# A nanobody interface on Sphingomonadaceae GrpE

## The covered surface

The binder covered a largely acidic surface near the N-terminus of its target, the nucleotide exchange factor GrpE from Sphingomonadaceae. The site comprised the N-terminal tail, a short helical stretch, a charged loop and the first turns of the helix following that loop. All structures and binding effects described here were predicted by computation, and none was measured.

Target sequence: MNHNDNPRKEYQTPANIVSDEKLDHETKMELLESWKADLQSMKDANAEGSEEDPDSAKREESLSDEMLLVNKAIETLQDKANN

Starting binder, a 126-residue nanobody (VHH): QVQLQESGGGLVQAGGSLRLSCAASGSTSSIKTMGWYRQAPGKEREFVAGINSGGNTAYADSVKGRFTISRDNAKNTVYLQMNSLKPEDTAVYYCAVSRLFSSDVLIVFRYLRLYWGQGTQVTVSS

Folding the sequences together gives this model.
């Protein structure tokens, strides 16, 4: 078992973390922040090899779309904590 | 900083029992999830058992029925009762803890940062 596994292996979308009643608020936030950090690492690695790989632009777009979903889930949780 | 003090390891004959303890102290706001990993020589560290503040538990298949995890929330201490020990249980056992909670204990151990003890040796002779 690897405590550094990416939460995307357990959850298909970041919104599924927000709705998961097994988790308290702090745990939801930590899972989403971990997901965000892993995506940033993937985006950095993709950018490093980008000019020689024709699929790099597709990967960047896909990673950016996923990052948007993670950020939206984080905003949703922050709004719930304020209300 | 969380500080972990493990105890209870040692040498035991096959079929015997040991009880491990791990007390957590320091600047913790509340430790909600506690558990044990083990690492045998030449093998990757593996999950053994975990428990959270709600009483939810998880066990590795290899120890189910032989090991029992419990906790004392007031003392921030987790215990691992190990019965019917086998030579393949020989390993360094590590306490692992988190302030985070899931009713599915494995979510915390698989995906979230843990604080680790220094380990205690368990040796089961045949």

Residues were numbered sequentially along each chain, without an antibody numbering scheme. In the starting model, CDR3 made most of the contacts. Binder residues 99–101 met the target helix bearing Glu26, Thr27 and Glu30, binder Ser103 and Asp104 lay against target Lys22, and binder Tyr111 covered target Asp5, Asn6, Pro7 and Glu10. From CDR1, binder Lys32 formed a salt bridge with target Asp24.

All mutations were in the binder. Each variant was built on and compared with the reference, the best design up to that point, which was initially the starting nanobody.

## The acidic helix and the N-terminal tail

With p.Leu100Gln in place, the binder was predicted to underperform the reference. Leu100 had rested against target Glu26, Thr27 and Glu30, whereas the variant could not be placed reliably on the target. Even charged side chains offer nonpolar stems, and a polar amide may have covered these less well than leucine did.

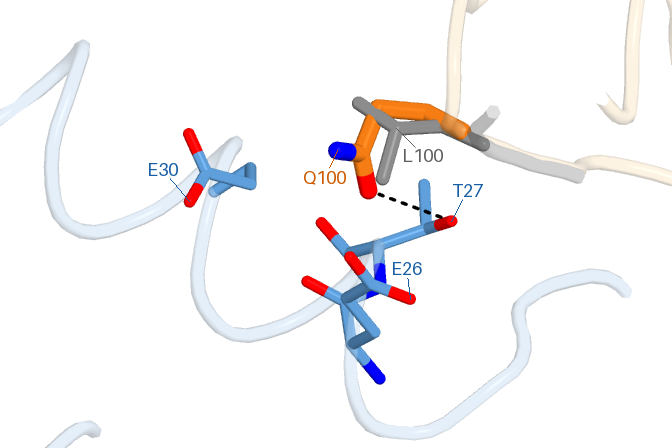
The p.Leu100Gln site with target Glu26, Thr27 and Glu30; in the close-ups, the old side chain is gray, the new one orange and target residues blue. The close-ups each come from a single predicted structure, whose polar contacts are dashed; a bond that most other predictions lack is treated as absent in the text.

Predicted affinity following p.Arg99Gly + p.Leu100Phe + p.Leu112Met was lower. All three original residues had contacted the target helix: Arg99 through salt bridges to Glu26 and Glu30, Leu100 beside it, and Leu112 against Glu30 and Leu31. No dependable binding mode emerged, and the loss could not be assigned to any one mutation.

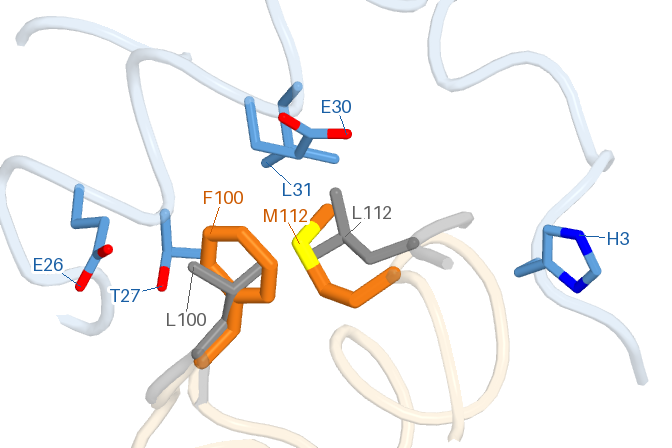
The p.Leu112Met and p.Leu100Phe sites with target His3, Glu26, Thr27, Glu30 and Leu31.

The p.Arg110Lys variant was predicted to keep roughly the same affinity. Arg110 had only grazed target His3, Asn4 and Asp5, and the lysine formed a backbone-to-backbone hydrogen bond with target Asp5. The exchange preserved a positive charge beside an acidic tail, which may explain its neutrality. Arginine was retained.

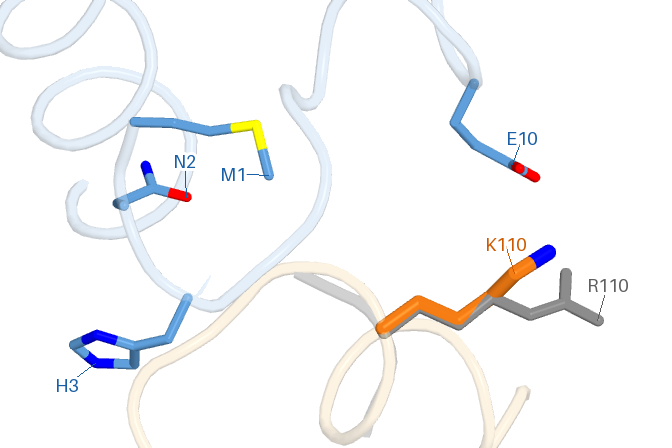
The p.Arg110Lys site with target Met1, Asn2, His3 and Glu10.

For p.Leu100Met + p.Ser103Leu + p.Tyr111Arg, the calculation indicated a probable impairment. The mutations altered three contact areas at once: Leu100 on the target helix, Ser103 backbone-bonded to target Lys22, and Tyr111 across the target's tail and hydrogen-bonded to its Glu10. The variant's position was too uncertain to show which had suffered.

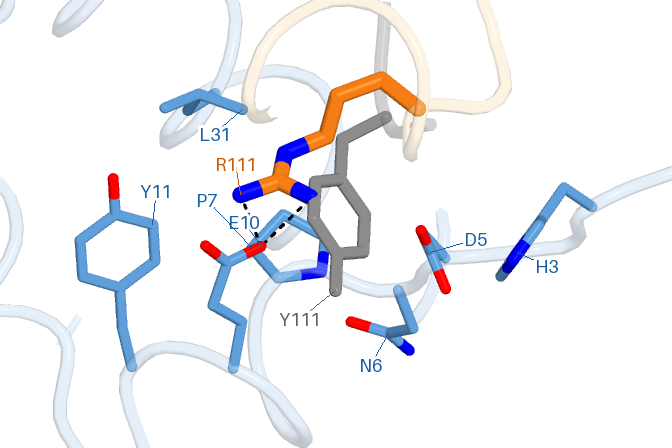
The p.Tyr111Arg site with target His3, Asp5, Asn6, Pro7, Glu10, Tyr11 and Leu31.

## The Lys22 loop and the Glu10 patch

The computed verdict on p.Ser102Tyr was sharply reduced binding. Ser102 had made only glancing contact with target Lys22 and Leu23, yet the tyrosine variant had no credible docked structure. The serine lay between two binder residues that hydrogen-bonded to the target, so a bulky ring may have disturbed a closely fitted stretch of CDR3.

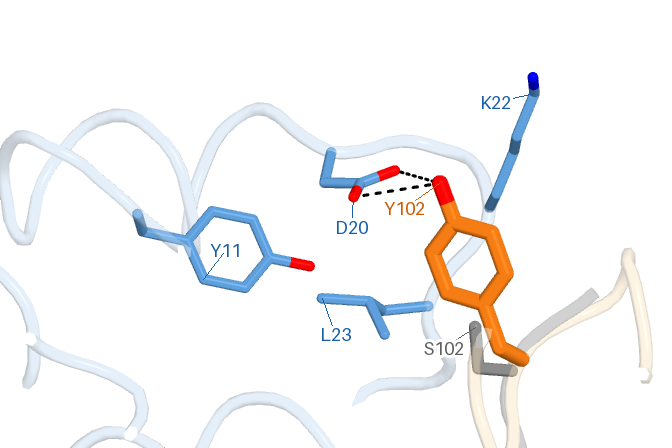
The p.Ser102Tyr site with target Tyr11, Asp20, Lys22 and Leu23.

The predicted effect of p.Lys32Arg + p.Arg99His + p.Ser102Gln was to weaken binding greatly. Lys32 had paired with target Asp24 and Arg99 with target Glu26 and Glu30, but the variant's contacts could not be established. Enlarging position 102 again was a plausible cause, although the two changes at salt-bridging positions could also have contributed.

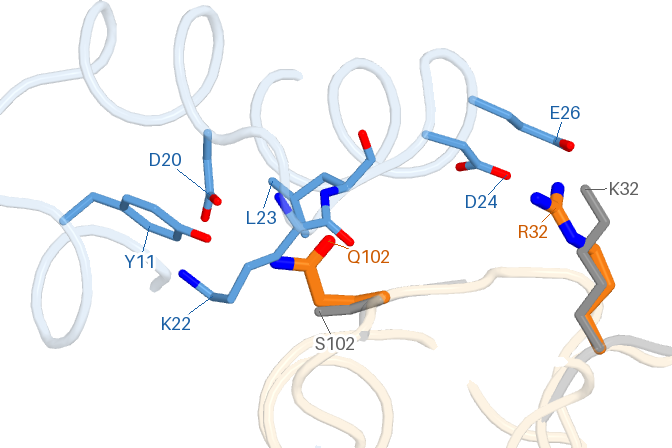
The p.Ser102Gln and p.Lys32Arg sites, with the variant laid onto the reference pose, near target Tyr11, Asp20, Lys22, Leu23, Asp24 and Glu26.

With p.Tyr111Leu in place, the binder was predicted to outperform the reference by a wide margin. The tyrosine had spread over target Asp5, Asn6, Pro7 and Glu10 and hydrogen-bonded to Glu10. The leucine instead nestled against target Glu10 and Leu31, with a backbone hydrogen bond to target Asn6.

The binder also shifted. Its Arg110 gained a salt bridge to target Glu10, its Lys32 gained one to target Glu26, and its Phe101 settled against target Asp24, while its Arg99 and Leu100 let go of target Glu26. A smaller aliphatic side chain probably allowed a better seating, with nonpolar contact to target Leu31. This variant became the reference.

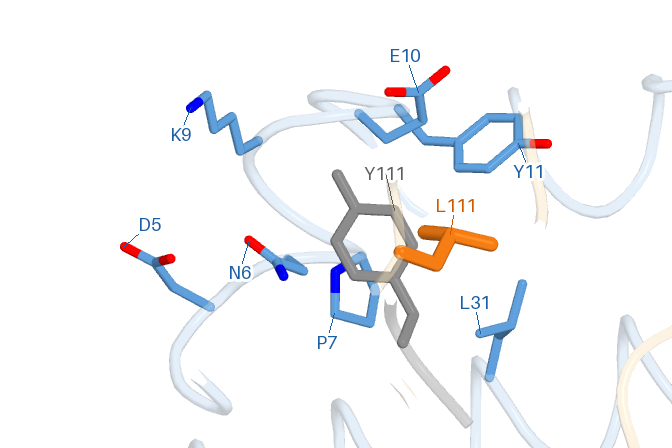
The p.Tyr111Leu site with target Asp5, Asn6, Pro7, Lys9, Glu10, Tyr11 and Leu31.

Modelled affinity following p.Phe101Ile + p.Asp104Glu + p.Leu112Asp was far lower. In the reference, Phe101 lay on target Asp24 with its backbone bonded to target Thr27, Asp104 touched target Lys22, and Leu112 touched target Asn6. The variant yielded no trustworthy complex. Losing the ring or adding a carboxylate near an acidic surface could each have been costly, but the effects were not separated.

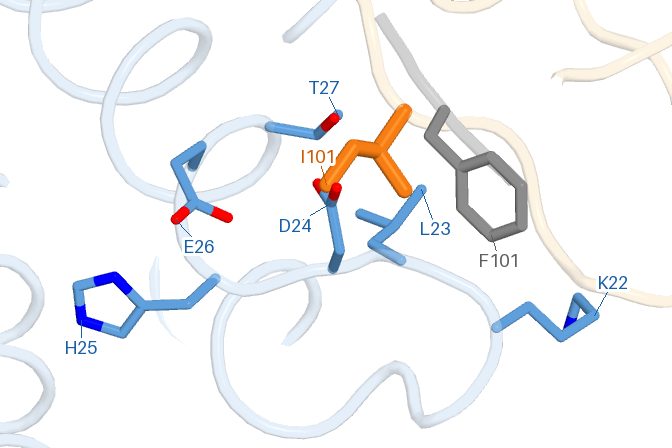
The p.Phe101Ile site, with the variant laid onto the reference pose, near target Lys22, Leu23, Asp24, His25, Glu26 and Thr27.

The p.Ser102Leu variant was predicted to lose much of its affinity. The serine's light contact with target Lys22 and Leu23 gave way to an unresolved binding mode. Aromatic, amide and aliphatic replacements had now all accompanied large losses, which suggested that their shared feature, greater size, was the difficulty.

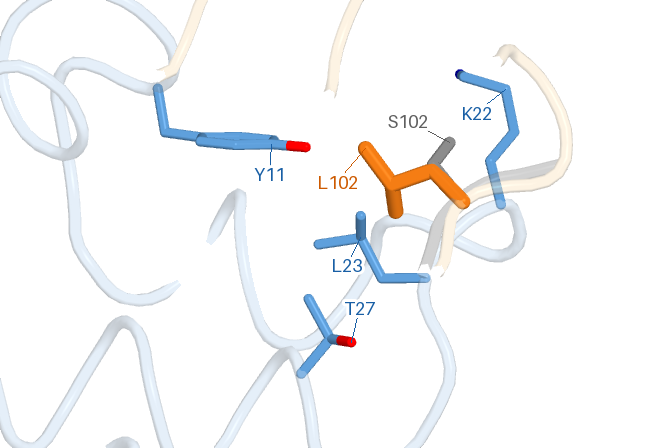
The p.Ser102Leu site, with the variant laid onto the reference pose, near target Tyr11, Lys22, Leu23 and Thr27.

For p.Ser103Gly + p.Ile107Phe + p.Leu111Ile, the model pointed to a probable impairment. Gly103 kept the backbone bond to target Lys22, and Phe107 exchanged the isoleucine's contact with that lysine for target Glu10, Tyr11, Leu23 and Leu31. Ile111, however, lost the leucine's bond to target Asn6 and its contact with Glu10, and merely brushed the tail and Leu31. Branching nearer the backbone may have fitted poorly, although this mutation was not isolated.

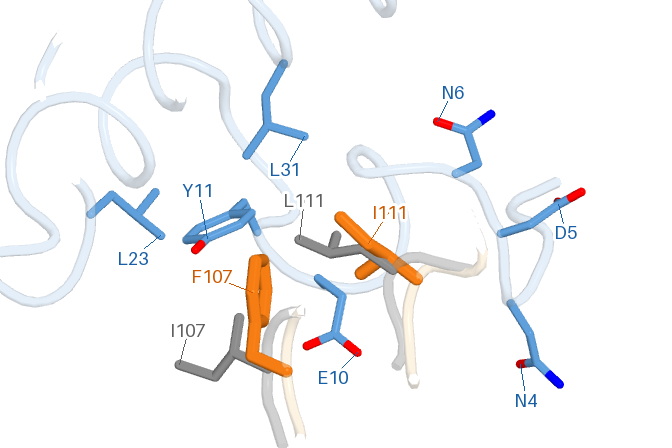
The p.Leu111Ile and p.Ile107Phe sites with target Asn4, Asp5, Asn6, Glu10, Tyr11, Leu23 and Leu31.

## CDR3 along the helix and adjoining loop

The computed verdict on p.Arg99Ser was essentially unchanged binding. A hydrogen bond to target Glu30 replaced the arginine's salt bridge to the same residue, and binder Arg110 gained a backbone hydrogen bond to target Asn6. A positive charge at position 99 thus appeared dispensable in this background. The reference kept its arginine.

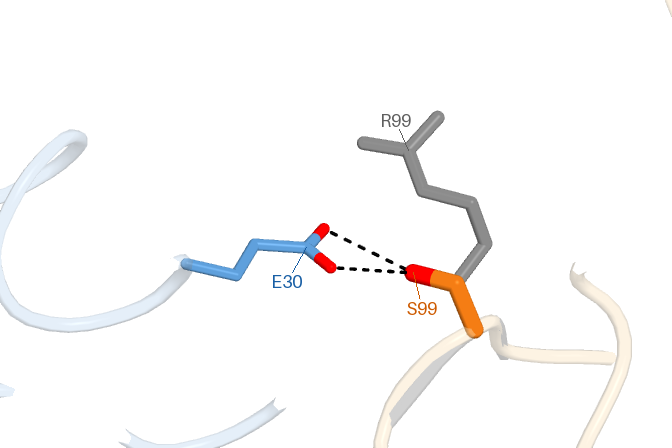
The p.Arg99Ser site with target Glu30.

What p.Ser103Gly alone did to predicted binding was weaken it. The backbone bond to target Lys22 survived, but the binder shifted, losing the salt bridges from its Lys32 to target Glu26 and from its Arg99 to target Glu30, as well as the contact of its Phe101 with target Asp24. New contacts, including a salt bridge from binder Arg110 to target Asp5, apparently did not compensate. Glycine may have made CDR3 too flexible, and could have contributed to the preceding triple mutant's loss.

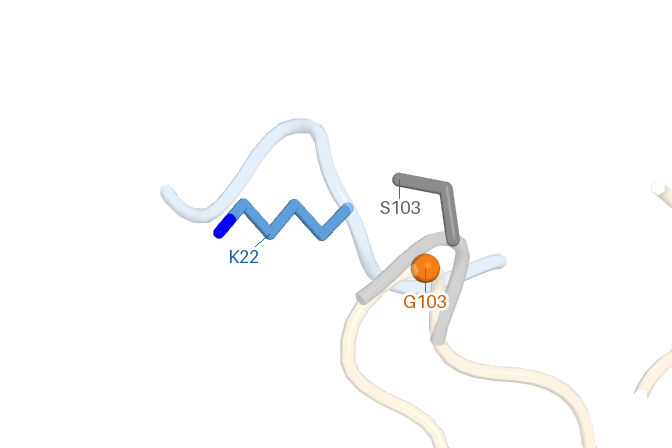
The p.Ser103Gly site with target Lys22.

With p.Ile107Tyr in place, the binder was predicted to fall far short of the reference. Ile107 had leaned on target Lys22, whereas the tyrosine contacted target Asp20, Lys22 and Leu23 and hydrogen-bonded to target Tyr11 and Asp20. Binder Ser102 and Asp104 also gained polar contacts to target Lys22. However, binder Lys32 lost target Asp24, binder Ser103 lost its backbone bond to target Lys22, and binder Leu111 left target Leu31. The ring seemed to gain local contacts by displacing more valuable ones.

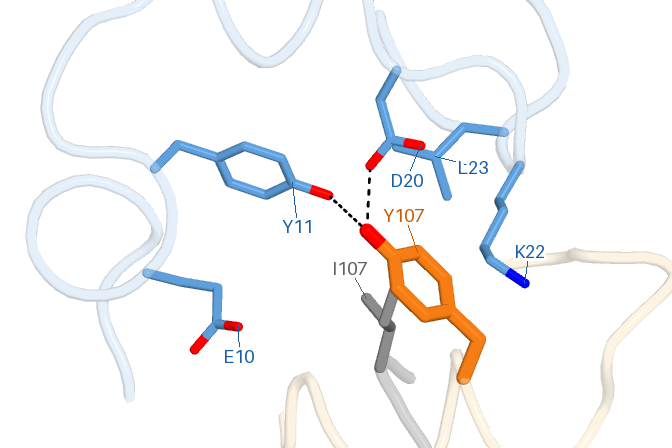
The p.Ile107Tyr site with target Glu10, Tyr11, Asp20, Lys22 and Leu23.

Predicted affinity following p.Leu100Phe was higher. The leucine had covered target Thr27, Glu30 and Leu31, and the phenylalanine covered Glu26, Thr27 and Glu30. Binder Arg99 moved its salt bridge from target Glu30 to Glu26, binder Ser103 and Leu111 added contacts with target Lys22 and Asp5, respectively, and binder Arg113 lost a hydrogen bond to target Ser34.

A broad ring plausibly suited the nonpolar stems along this helix. The same mutation had appeared in an unfavorable triple mutant, but with two companions and with tyrosine still at binder position 111. This variant became the reference.

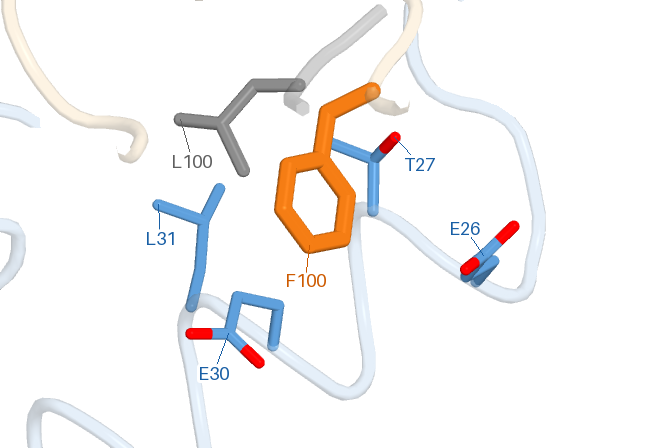
The p.Leu100Phe site with target Glu26, Thr27, Glu30 and Leu31.

The p.Gly54Asp + p.Ser103Glu + p.Leu106Asp variant was predicted to gain affinity. Glu103 preserved the serine's backbone bond and close contact with target Lys22, and binder Ile107 gained contact with target Glu10. Positions 54, in CDR2, and 106, in CDR3, had no persistent target contact before or after. A glutamate near a lysine might be favorable, but no salt bridge was seen, and the contacts did not clearly explain the gain. All three mutations entered the reference together.

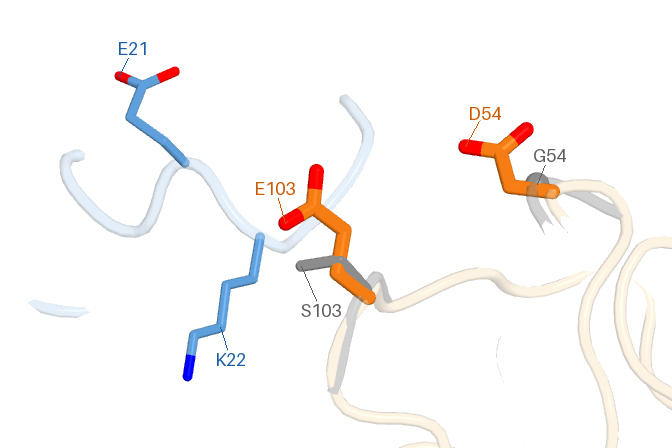
The p.Ser103Glu and p.Gly54Asp sites with target Glu21 and Lys22.

For p.Phe101Ile + p.Arg110Asn + p.Leu111Arg, the prediction was a severe impairment. Phe101 had engaged target Asp24 and Thr27, Arg110 had formed salt bridges to target Asp5 and Glu10, and Leu111 had lain against target Asp5, Asn6, Glu10 and Leu31. The variant could not be positioned with certainty. Moving the positive charge onto a position that had made nonpolar contact may have hurt, as may the loss of the ring.

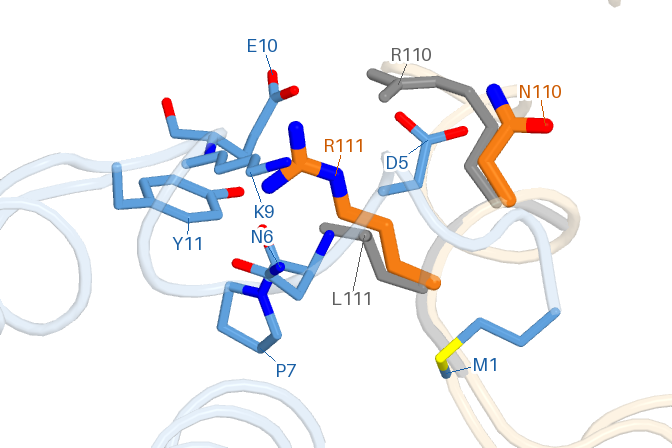
The p.Leu111Arg and p.Arg110Asn sites, with the variant laid onto the reference pose, near target Met1, Asp5, Asn6, Pro7, Lys9, Glu10 and Tyr11.

The computed verdict on p.Arg99Lys was little change in binding. Lysine reproduced the arginine's salt bridge to target Glu26, consistent with the tolerance seen for serine at this position. The mutation was not carried forward.

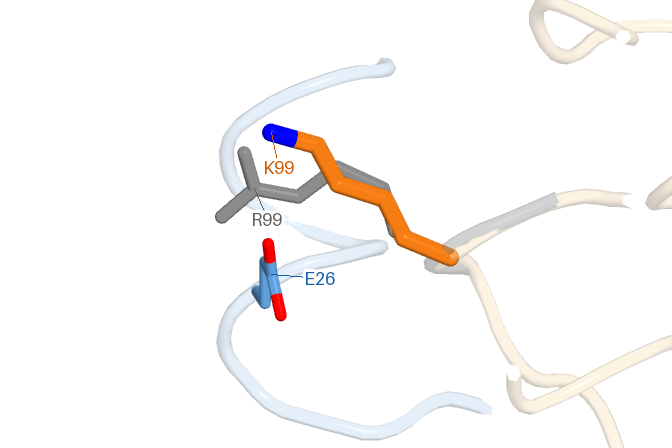
The p.Arg99Lys site with target Glu26.

## The assembled interface

The best design carried p.Gly54Asp + p.Leu100Phe + p.Ser103Glu + p.Leu106Asp + p.Tyr111Leu. It was predicted to bind far better than the starting nanobody, and its interface was modelled with confidence.

Final binder sequence: QVQLQESGGGLVQAGGSLRLSCAASGSTSSIKTMGWYRQAPGKEREFVAGINSDGNTAYADSVKGRFTISRDNAKNTVYLQMNSLKPEDTAVYYCAVSRFFSEDVDIVFRLLRLYWGQGTQVTVSS

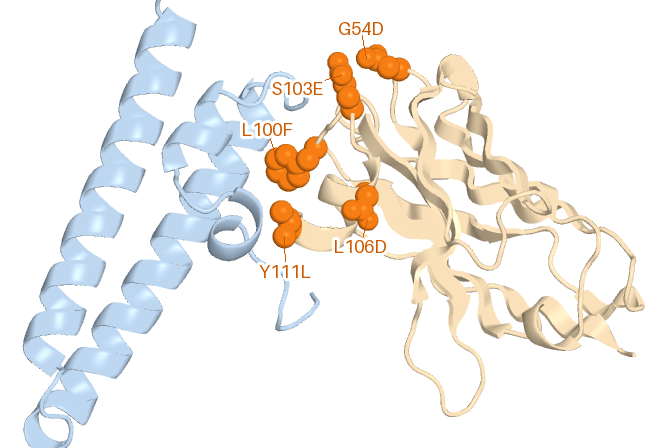
The whole final complex, with the target pale blue, the binder pale orange and side chains that differ from the start shown as orange spheres.

The predictions favored nonpolar binder side chains laid over the target's acidic surface, with positive charges alongside. The best-supported choices were leucine at binder position 111, against target Glu10 and Leu31, and phenylalanine at 100, across target Glu26, Thr27 and Glu30. Binder Phe101, Ile107 and Leu112 completed the nonpolar contacts, although Phe101 and Leu112 were only ever replaced in combinations.

The favored charge pairs joined binder Lys32 to target Asp24 and Glu26, and binder Arg110 to target Asp5 and Glu10. Position 99 was permissive, accepting serine or lysine in place of arginine. At 103, the backbone bond to target Lys22 was compatible with serine or glutamate, and the apparent benefit of glutamate could not be separated from the aspartates at 54 and 106.

The predictions disfavored enlarging binder Ser102 and placing glutamine at 100, glycine at 103 or an aromatic ring at 107 or 111. Additional local contacts were not favored when they came at the expense of the binder's joint hold on the target's tail, loop and helix.